Interviewer: The target is a vertebrate glutaredoxin-like protein.

Its sequence is: MKSGSRSCRDCDKREDPCPLCDEAKEVLKPYNNRFILQEVDITLPENAAWYERYKFDIPVLHLNGQFLMMHRVNISKLEKQLLKLEQQGAGG

The starting minibinder is: PPPPYLQMNIAGGITNEDMIEMFEVFLENVEDMKDELSEEEYAREKEYGERRLEEYERKLEEERQ

Predicted starting complex, target first:
């Protein structure tokens, strides 16, 4: 509930923050120590270019800046990419 | 070695019209990935997308009153 919102009758029309985003966060929890999660709200003014690009694909996941997947998390794919990066970083 | 950054682009406050488009894209993607999903996964994803699409179509109709 966001009080102070302009013209928001009951903040219900756009209140759903992204149900797929919530699911993605739940699925990612067991892997929380294997990456740094950065949530980028594409509705913020500083992110307007991303909004136009991705507003129909959310949540969009990028790993180290490279597109990985959209909408729902595929754990097998994520785990493979994490292992690949972890092996590359373990040069010693 | 530094852990990788997993960036998740999210949005709140998106219009009901935009959510309809998003779930239409969702359903197209489910069809495109059909061969990569089991029958059970496909049915679940398709049903979910159709239900969410209908939900937002209904919300949009309520807005227009």
């Amino acid at each position: 509930m966001k009080s102070g919102s302009r013209s928001c009758r009951d903040c219900d029309k756009r209140e759903d923050p992204c149900p797929l985003c919530d699911e993605a966060k739940e699925v990612l929890k067991p892997y929380n120590n294997r990456f740094i999660l950065q949530e980028v709200d594409i509705t913020l003014p500083e992110n307007a270019a991303w909004y136009e690009r991705y507003k129909f694909d959310i949540p969009v996941l990028h790993l180290n800046g490279q597109f990985l997947m959209m909408h729902r998390v595929n754990i097998s794919k994520l785990e493979k990419q994490l292992l690949k990066l972890e092996q590359q970083g373990a040069g010693g | 070695p530094p852990p990788p950054y997993l960036q998740m682009n999210i949005a709140g406050g998106i219009t009901n019209e935009d959510m309809i488009e998003m779930f239409e894209v969702f359903l197209e993607n489910v069809e495109d990935m059909k061969d990569e999903l089991s029958e059970e996964e496909y049915a679940r994803e398709k049903e979910y997308g159709e239900r969410r699409l209908e939900e937002y179509e209904r919300k949009l109709e309520e807005e227009r009153q």

All structures and binding effects here are computed, not measured.

Would L6I+R44G make the binder hold the target any differently from the starting design?

Designer: Yes, more strongly, by prediction, so it becomes the baseline. On the binder's strand, I6 keeps leucine's backbone hydrogen bonds to target I36 and Q38, but its packing narrows to F35 and L37. The pose shifts, and binder Q7 gains a hydrogen bond to target Q38. Position 44, in the second helix, makes no lasting contact either way. Isoleucine's preference for strands may help, though neither mutation is tested alone.

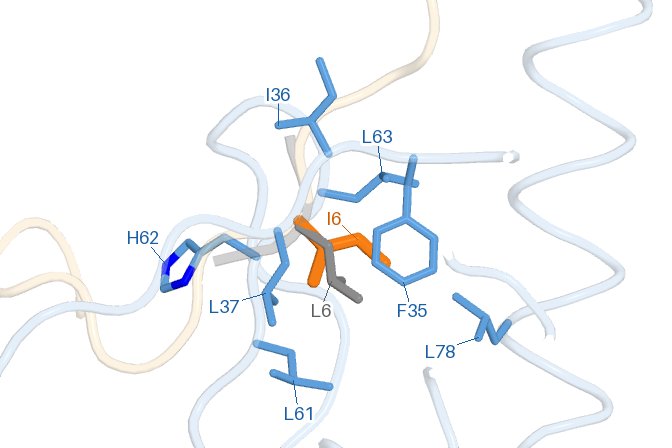
L6I near target F35, I36 and L37, with the old side chain gray, the new one orange and target residues blue. In every panel, a dashed line is a polar contact in that particular model; the text follows the consensus of the predictions, so the two can differ.

Interviewer: Rate I6Y+I10Y: helps, hurts, or neutral?

Designer: It hurts predicted binding badly. Binder I6 rests against target F35 and L37, and loop residue I10 against target V40 and H62. With two tyrosines, no reliable binding arrangement emerges. The rings may be too bulky, but either could be responsible.

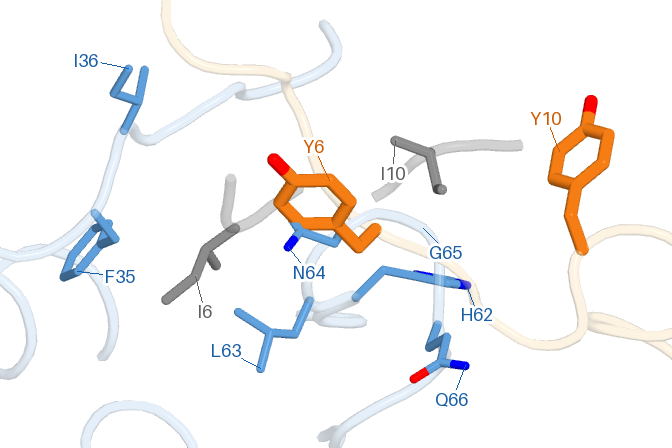
I6Y+I10Y laid onto the baseline's pose, near target F35, H62 and L63.

Interviewer: Does N9V+I10Y lose or gain affinity relative to the baseline?

Designer: It loses a great deal of predicted affinity. The binder's loop residue N9 hydrogen-bonds to the backbone of target V60 and touches I42, W50 and I58. The mutant cannot be placed with confidence. Valine's side chain cannot hydrogen-bond, which may matter, though I10Y is again a suspect.

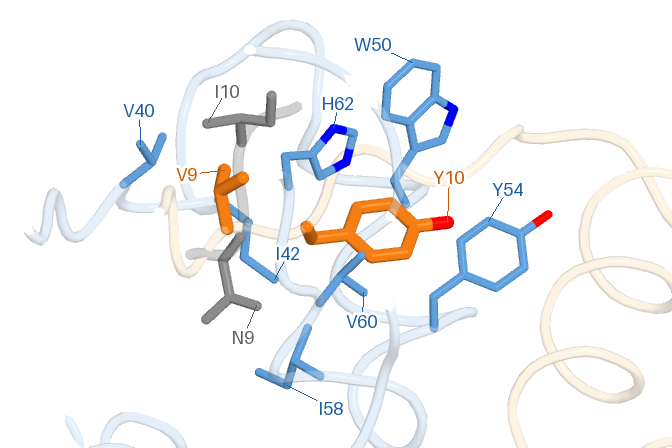
N9V+I10Y near target V40, W50, V60 and H62.

Interviewer: True or false: Q7L binds less tightly than the baseline.

Designer: True, it is predicted to bind less tightly. On the binder's strand, Q7 hydrogen-bonds to target Q38 and the backbones of H62 and G65. Leucine leaves the pose uncertain, suggesting that this spot needs glutamine's polar amide.

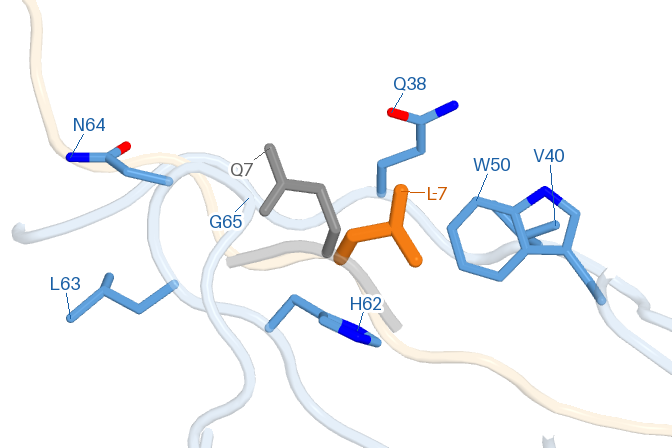
Q7L near target Q38, H62 and G65.

Interviewer: Is it true that I10G+F26H would leave binding unaffected?

Designer: No, modelled binding rises, and both mutations are kept. Glycine gives up most of the loop's contact with target V40 and W50, while neighboring binder A11 gains a backbone hydrogen bond to target Y54. In the first helix, position 26 trades target H71 for M70. A more flexible loop may settle better, but the histidine could also contribute.

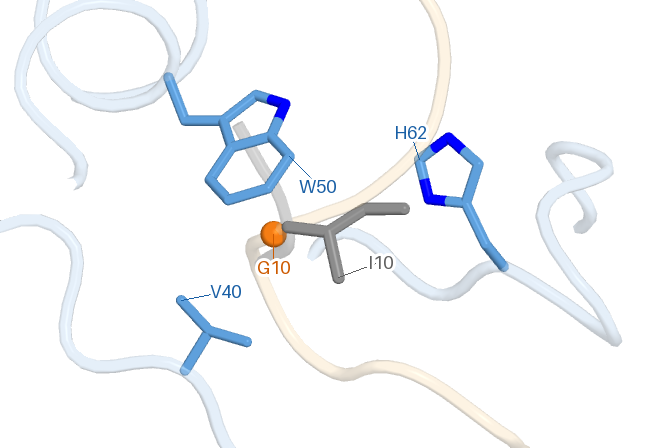
I10G near target V40, W50 and H62.

Interviewer: Is A11G predicted to bind more strongly?

Designer: Yes, it appears to bind much more strongly, and becomes the baseline. Alanine touches target H62 and bonds to Y54, whereas glycine only grazes W50 and G65. Binder I14 now lies against target W50, although several helix contacts disappear. Glycine permits backbone angles that alanine disfavors, so the loop probably fits with less strain.

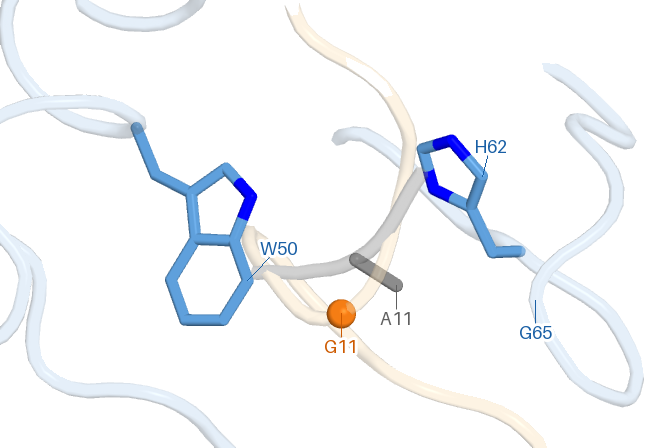
A11G near target W50, H62 and G65.

Interviewer: Would N29R+D32E bind any differently from this baseline?

Designer: Yes, far more weakly in the prediction. In the binder's first helix, N29 hydrogen-bonds to target K77 and the backbone of L68, while D32 hardly reaches target N74. The mutant has no dependable pose. A long, positive arginine may sit poorly beside that lysine, but its effect is not isolated.

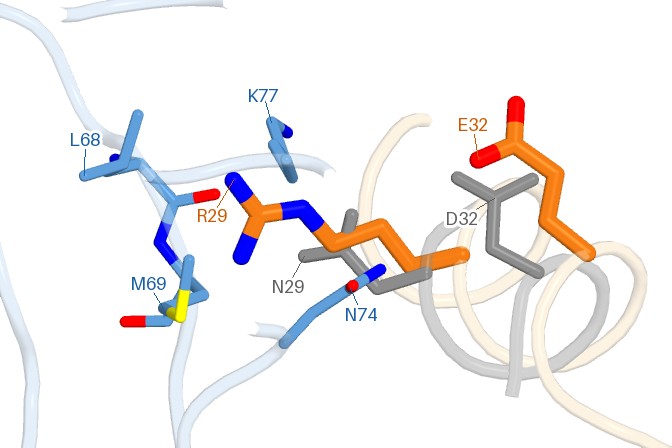
N29R+D32E laid onto the baseline's pose, near target L68, N74 and K77.

Interviewer: How does N9Y+F23K rate: helpful, harmful, or neutral?

Designer: Very harmful to computed binding, with no convincing complex. Binder N9 bonds to the backbone of target V60, and F23, in the first helix, leans on target D57 and M70. Tyrosine may crowd the first site, and lysine may lose aromatic packing at the second.

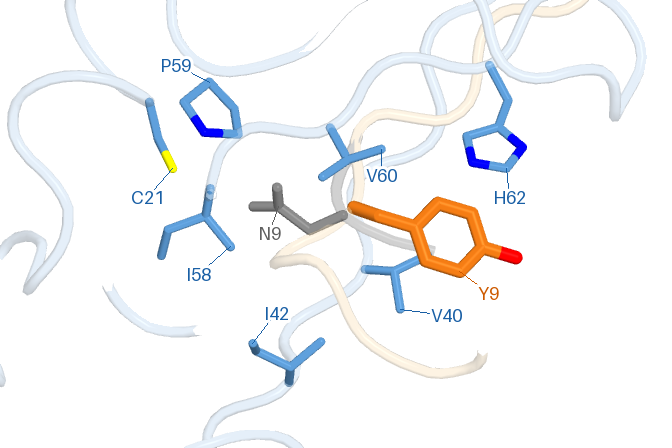
N9Y near target I58, P59 and V60.

Interviewer: Does affinity go up or down with I6L+E21L?

Designer: Predicted affinity goes sharply down, and the pose is unresolved. Binder I6 contacts target F35, L37 and L61, while E21, in the first helix, only brushes target Q66. Restoring leucine may undo an earlier gain, but the starting design docks with it, so these contacts don't explain so large a loss.

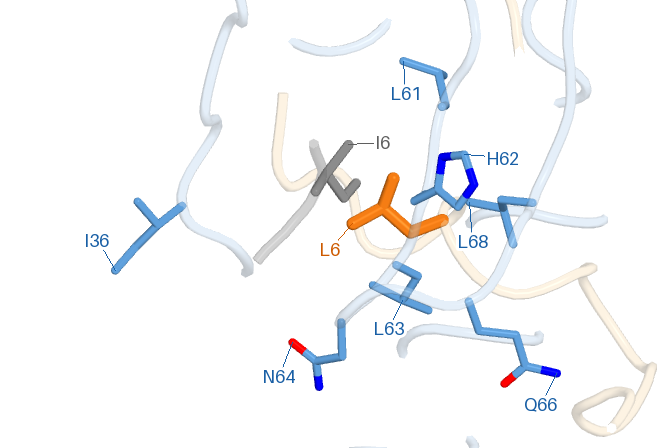
I6L laid onto the baseline's pose, near target I36, L61 and L63.

Interviewer: True or false: G11L+M22Y binds less tightly than the baseline.

Designer: True, much less tightly, as modelled. In the loop, leucine adds packing against target V40 and W50. In the first helix, tyrosine keeps methionine's contacts with target Y54, F67 and M70 and adds a hydrogen bond to H62. Extra contacts evidently guarantee nothing. Losing glycine's flexibility may outweigh them, though tyrosine could share the blame.

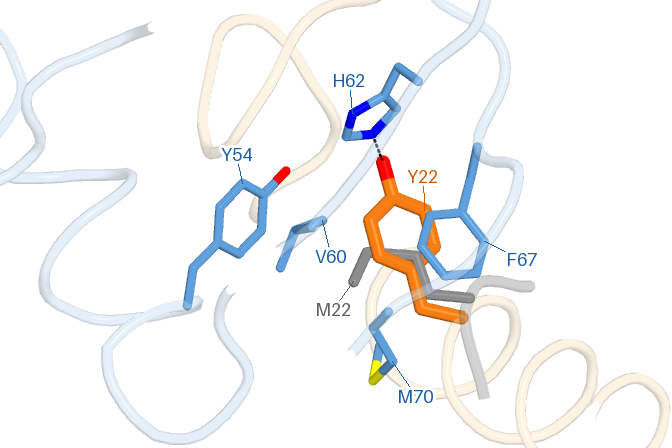
M22Y near target Y54, H62, F67 and M70.

Interviewer: Is it true that M19R makes no difference to binding?

Designer: No, binding is expected to drop. In the binder's first helix, M19 lies against target R53 and Y54. Arginine still touches Y54, bonds to the backbone of R53 and forms a salt bridge with target D57. However, binder Q7 and G12 lose hydrogen bonds, which may cost more than the charge pair returns.

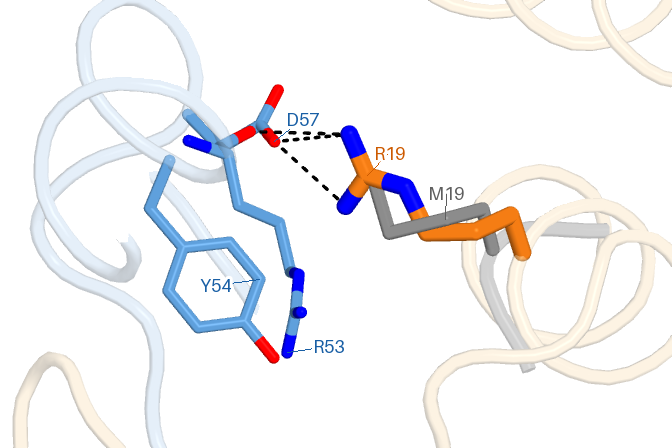
M19R near target R53, Y54 and D57.

Interviewer: Is the G10L mutant predicted to bind more strongly?

Designer: No, it appears to bind far more weakly. Where glycine makes only glancing contact, leucine presses against target Q38, E39, V40 and W50. Further along the binder's loop, G12, G13 and I14 lose contacts with target W50 and Y54, so the added side chain seems to displace the loop.

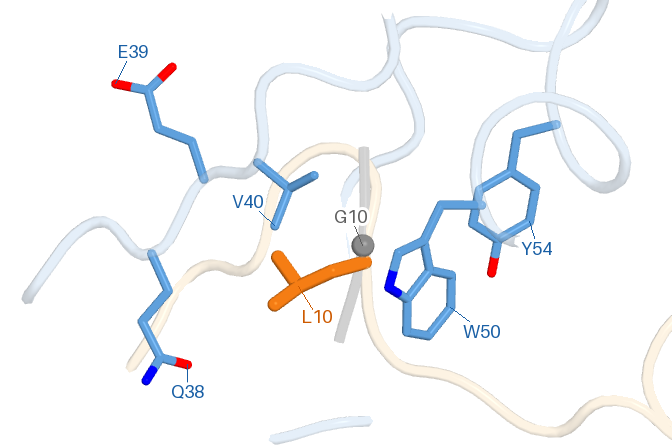
G10L near target Q38, E39, V40 and W50.

Interviewer: Would G13F+M33N change how well the binder holds the target?

Designer: Yes, the predicted hold is weaker. Phenylalanine loses the loop glycine's backbone hydrogen bond to target Y54, and binder I14 leaves target W50. In the first helix, asparagine keeps methionine's contact with target N74 and adds a hydrogen bond. The disturbed loop looks the likelier cause, though the pair is not separated.

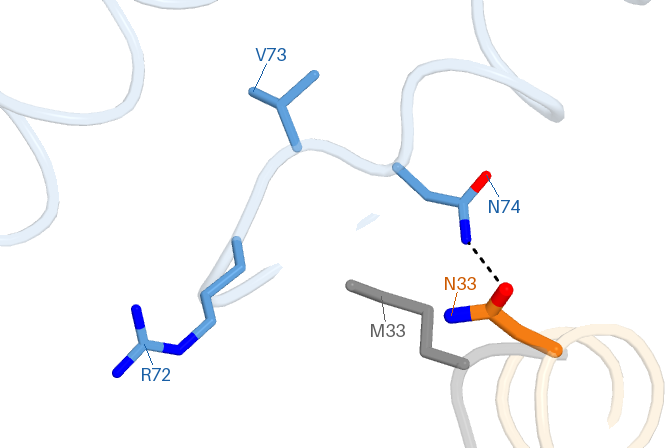
M33N near target R72, V73 and N74.

Interviewer: Rate G10E: helps, hurts, or neutral?

Designer: It hurts computed binding greatly. Glutamate settles against target V40, which glycine only skims, but binder G12 and I14 again lose target W50. Since both charged and hydrophobic replacements fare poorly, this position probably benefits from having no side chain.

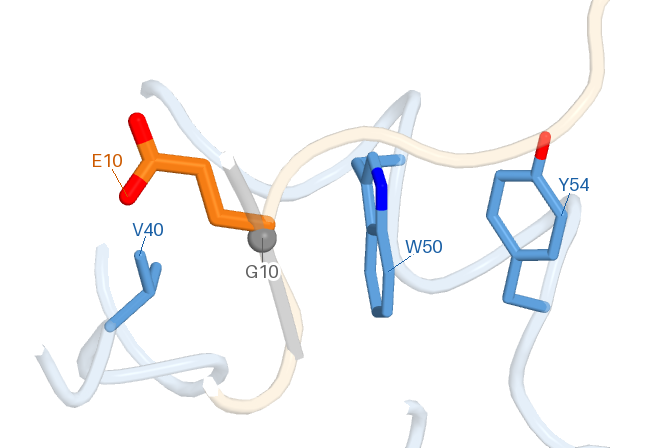
G10E near target V40, W50 and Y54.

Interviewer: Does G12P+H26F gain or lose affinity against the baseline?

Designer: It is predicted to lose heavily. Proline replaces glycine's backbone hydrogen bond to target W50 with packing against H62 and G65. The loop's bonds rearrange, and binder Q7 loses its hydrogen bonds to target Q38 and G65. Position 26 touches target M70 either way. Proline's rigidity is a plausible cause, but the return to phenylalanine may count too.

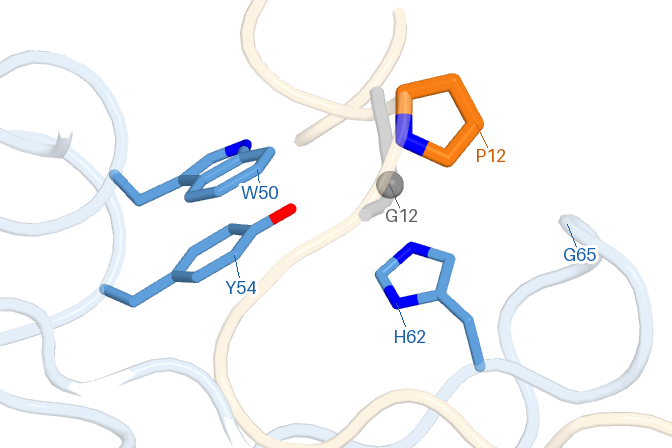
G12P near target W50, H62 and G65.

Interviewer: True or false: V25I+R52K binds less tightly than the baseline.

Designer: False; it is predicted to bind more tightly, and both mutations stay. In the first helix, isoleucine meets target F67 just as valine does, perhaps filling the space better. In the second, lysine gives up arginine's salt bridge with target D57. Binder E45 gains contact with target H71, and binder K59 no longer sits near the like-charged target R53. Either mutation could account for the gain.

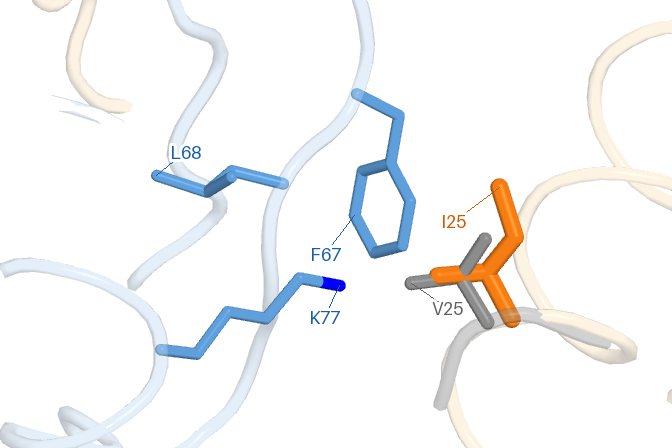
V25I near target F67, L68 and K77.

Interviewer: Which design comes out best overall?

Designer: That last mutant, which carries L6I+I10G+A11G+V25I+F26H+R44G+R52K. It is predicted to bind far better than the start, with a confidently modelled interface.

Its sequence is: PPPPYIQMNGGGGITNEDMIEMFEIHLENVEDMKDELSEEEYAGEKEYGERKLEEYERKLEEERQ

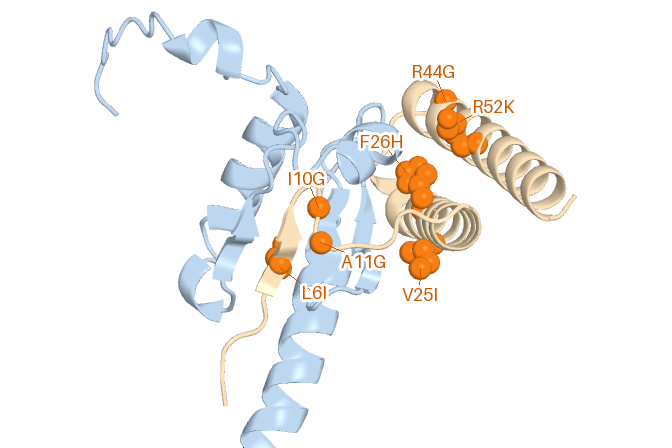
The final complex, with the target pale blue, the binder pale orange and side chains that differ from the start as orange spheres.

Interviewer: What does this target want from a binder?

Designer: The predictions favor a binder strand that, with its flanking residues, pairs backbone to backbone with target I36, Q38 and V40 on one side and V60, H62 and N64 on the other. Along it, they favor branched, hydrophobic I6 and the polar amides of Q7 and N9.

Next they favor glycines at binder positions 10 to 13, apparently letting the loop and I14 settle against target W50, R53 and Y54. Single mutations support this most directly at 10 and 11.

In the binder's first helix, the favored design sets hydrophobic M19, M22, F23 and I25 over target Y54, F67 and M70, with H26 beside target H71 and small, polar N29 bonding to target K77. From the second helix, E45 pairs with target R72 and Y48 bonds to target D57, though neither position is varied.

The predictions argue against filling or stiffening the glycine loop, against arginine at 19 and, less certainly, against large rings at 6 and 9. Above all, they disfavor new contacts that come at the expense of the hydrogen bonds made by the strand and loop.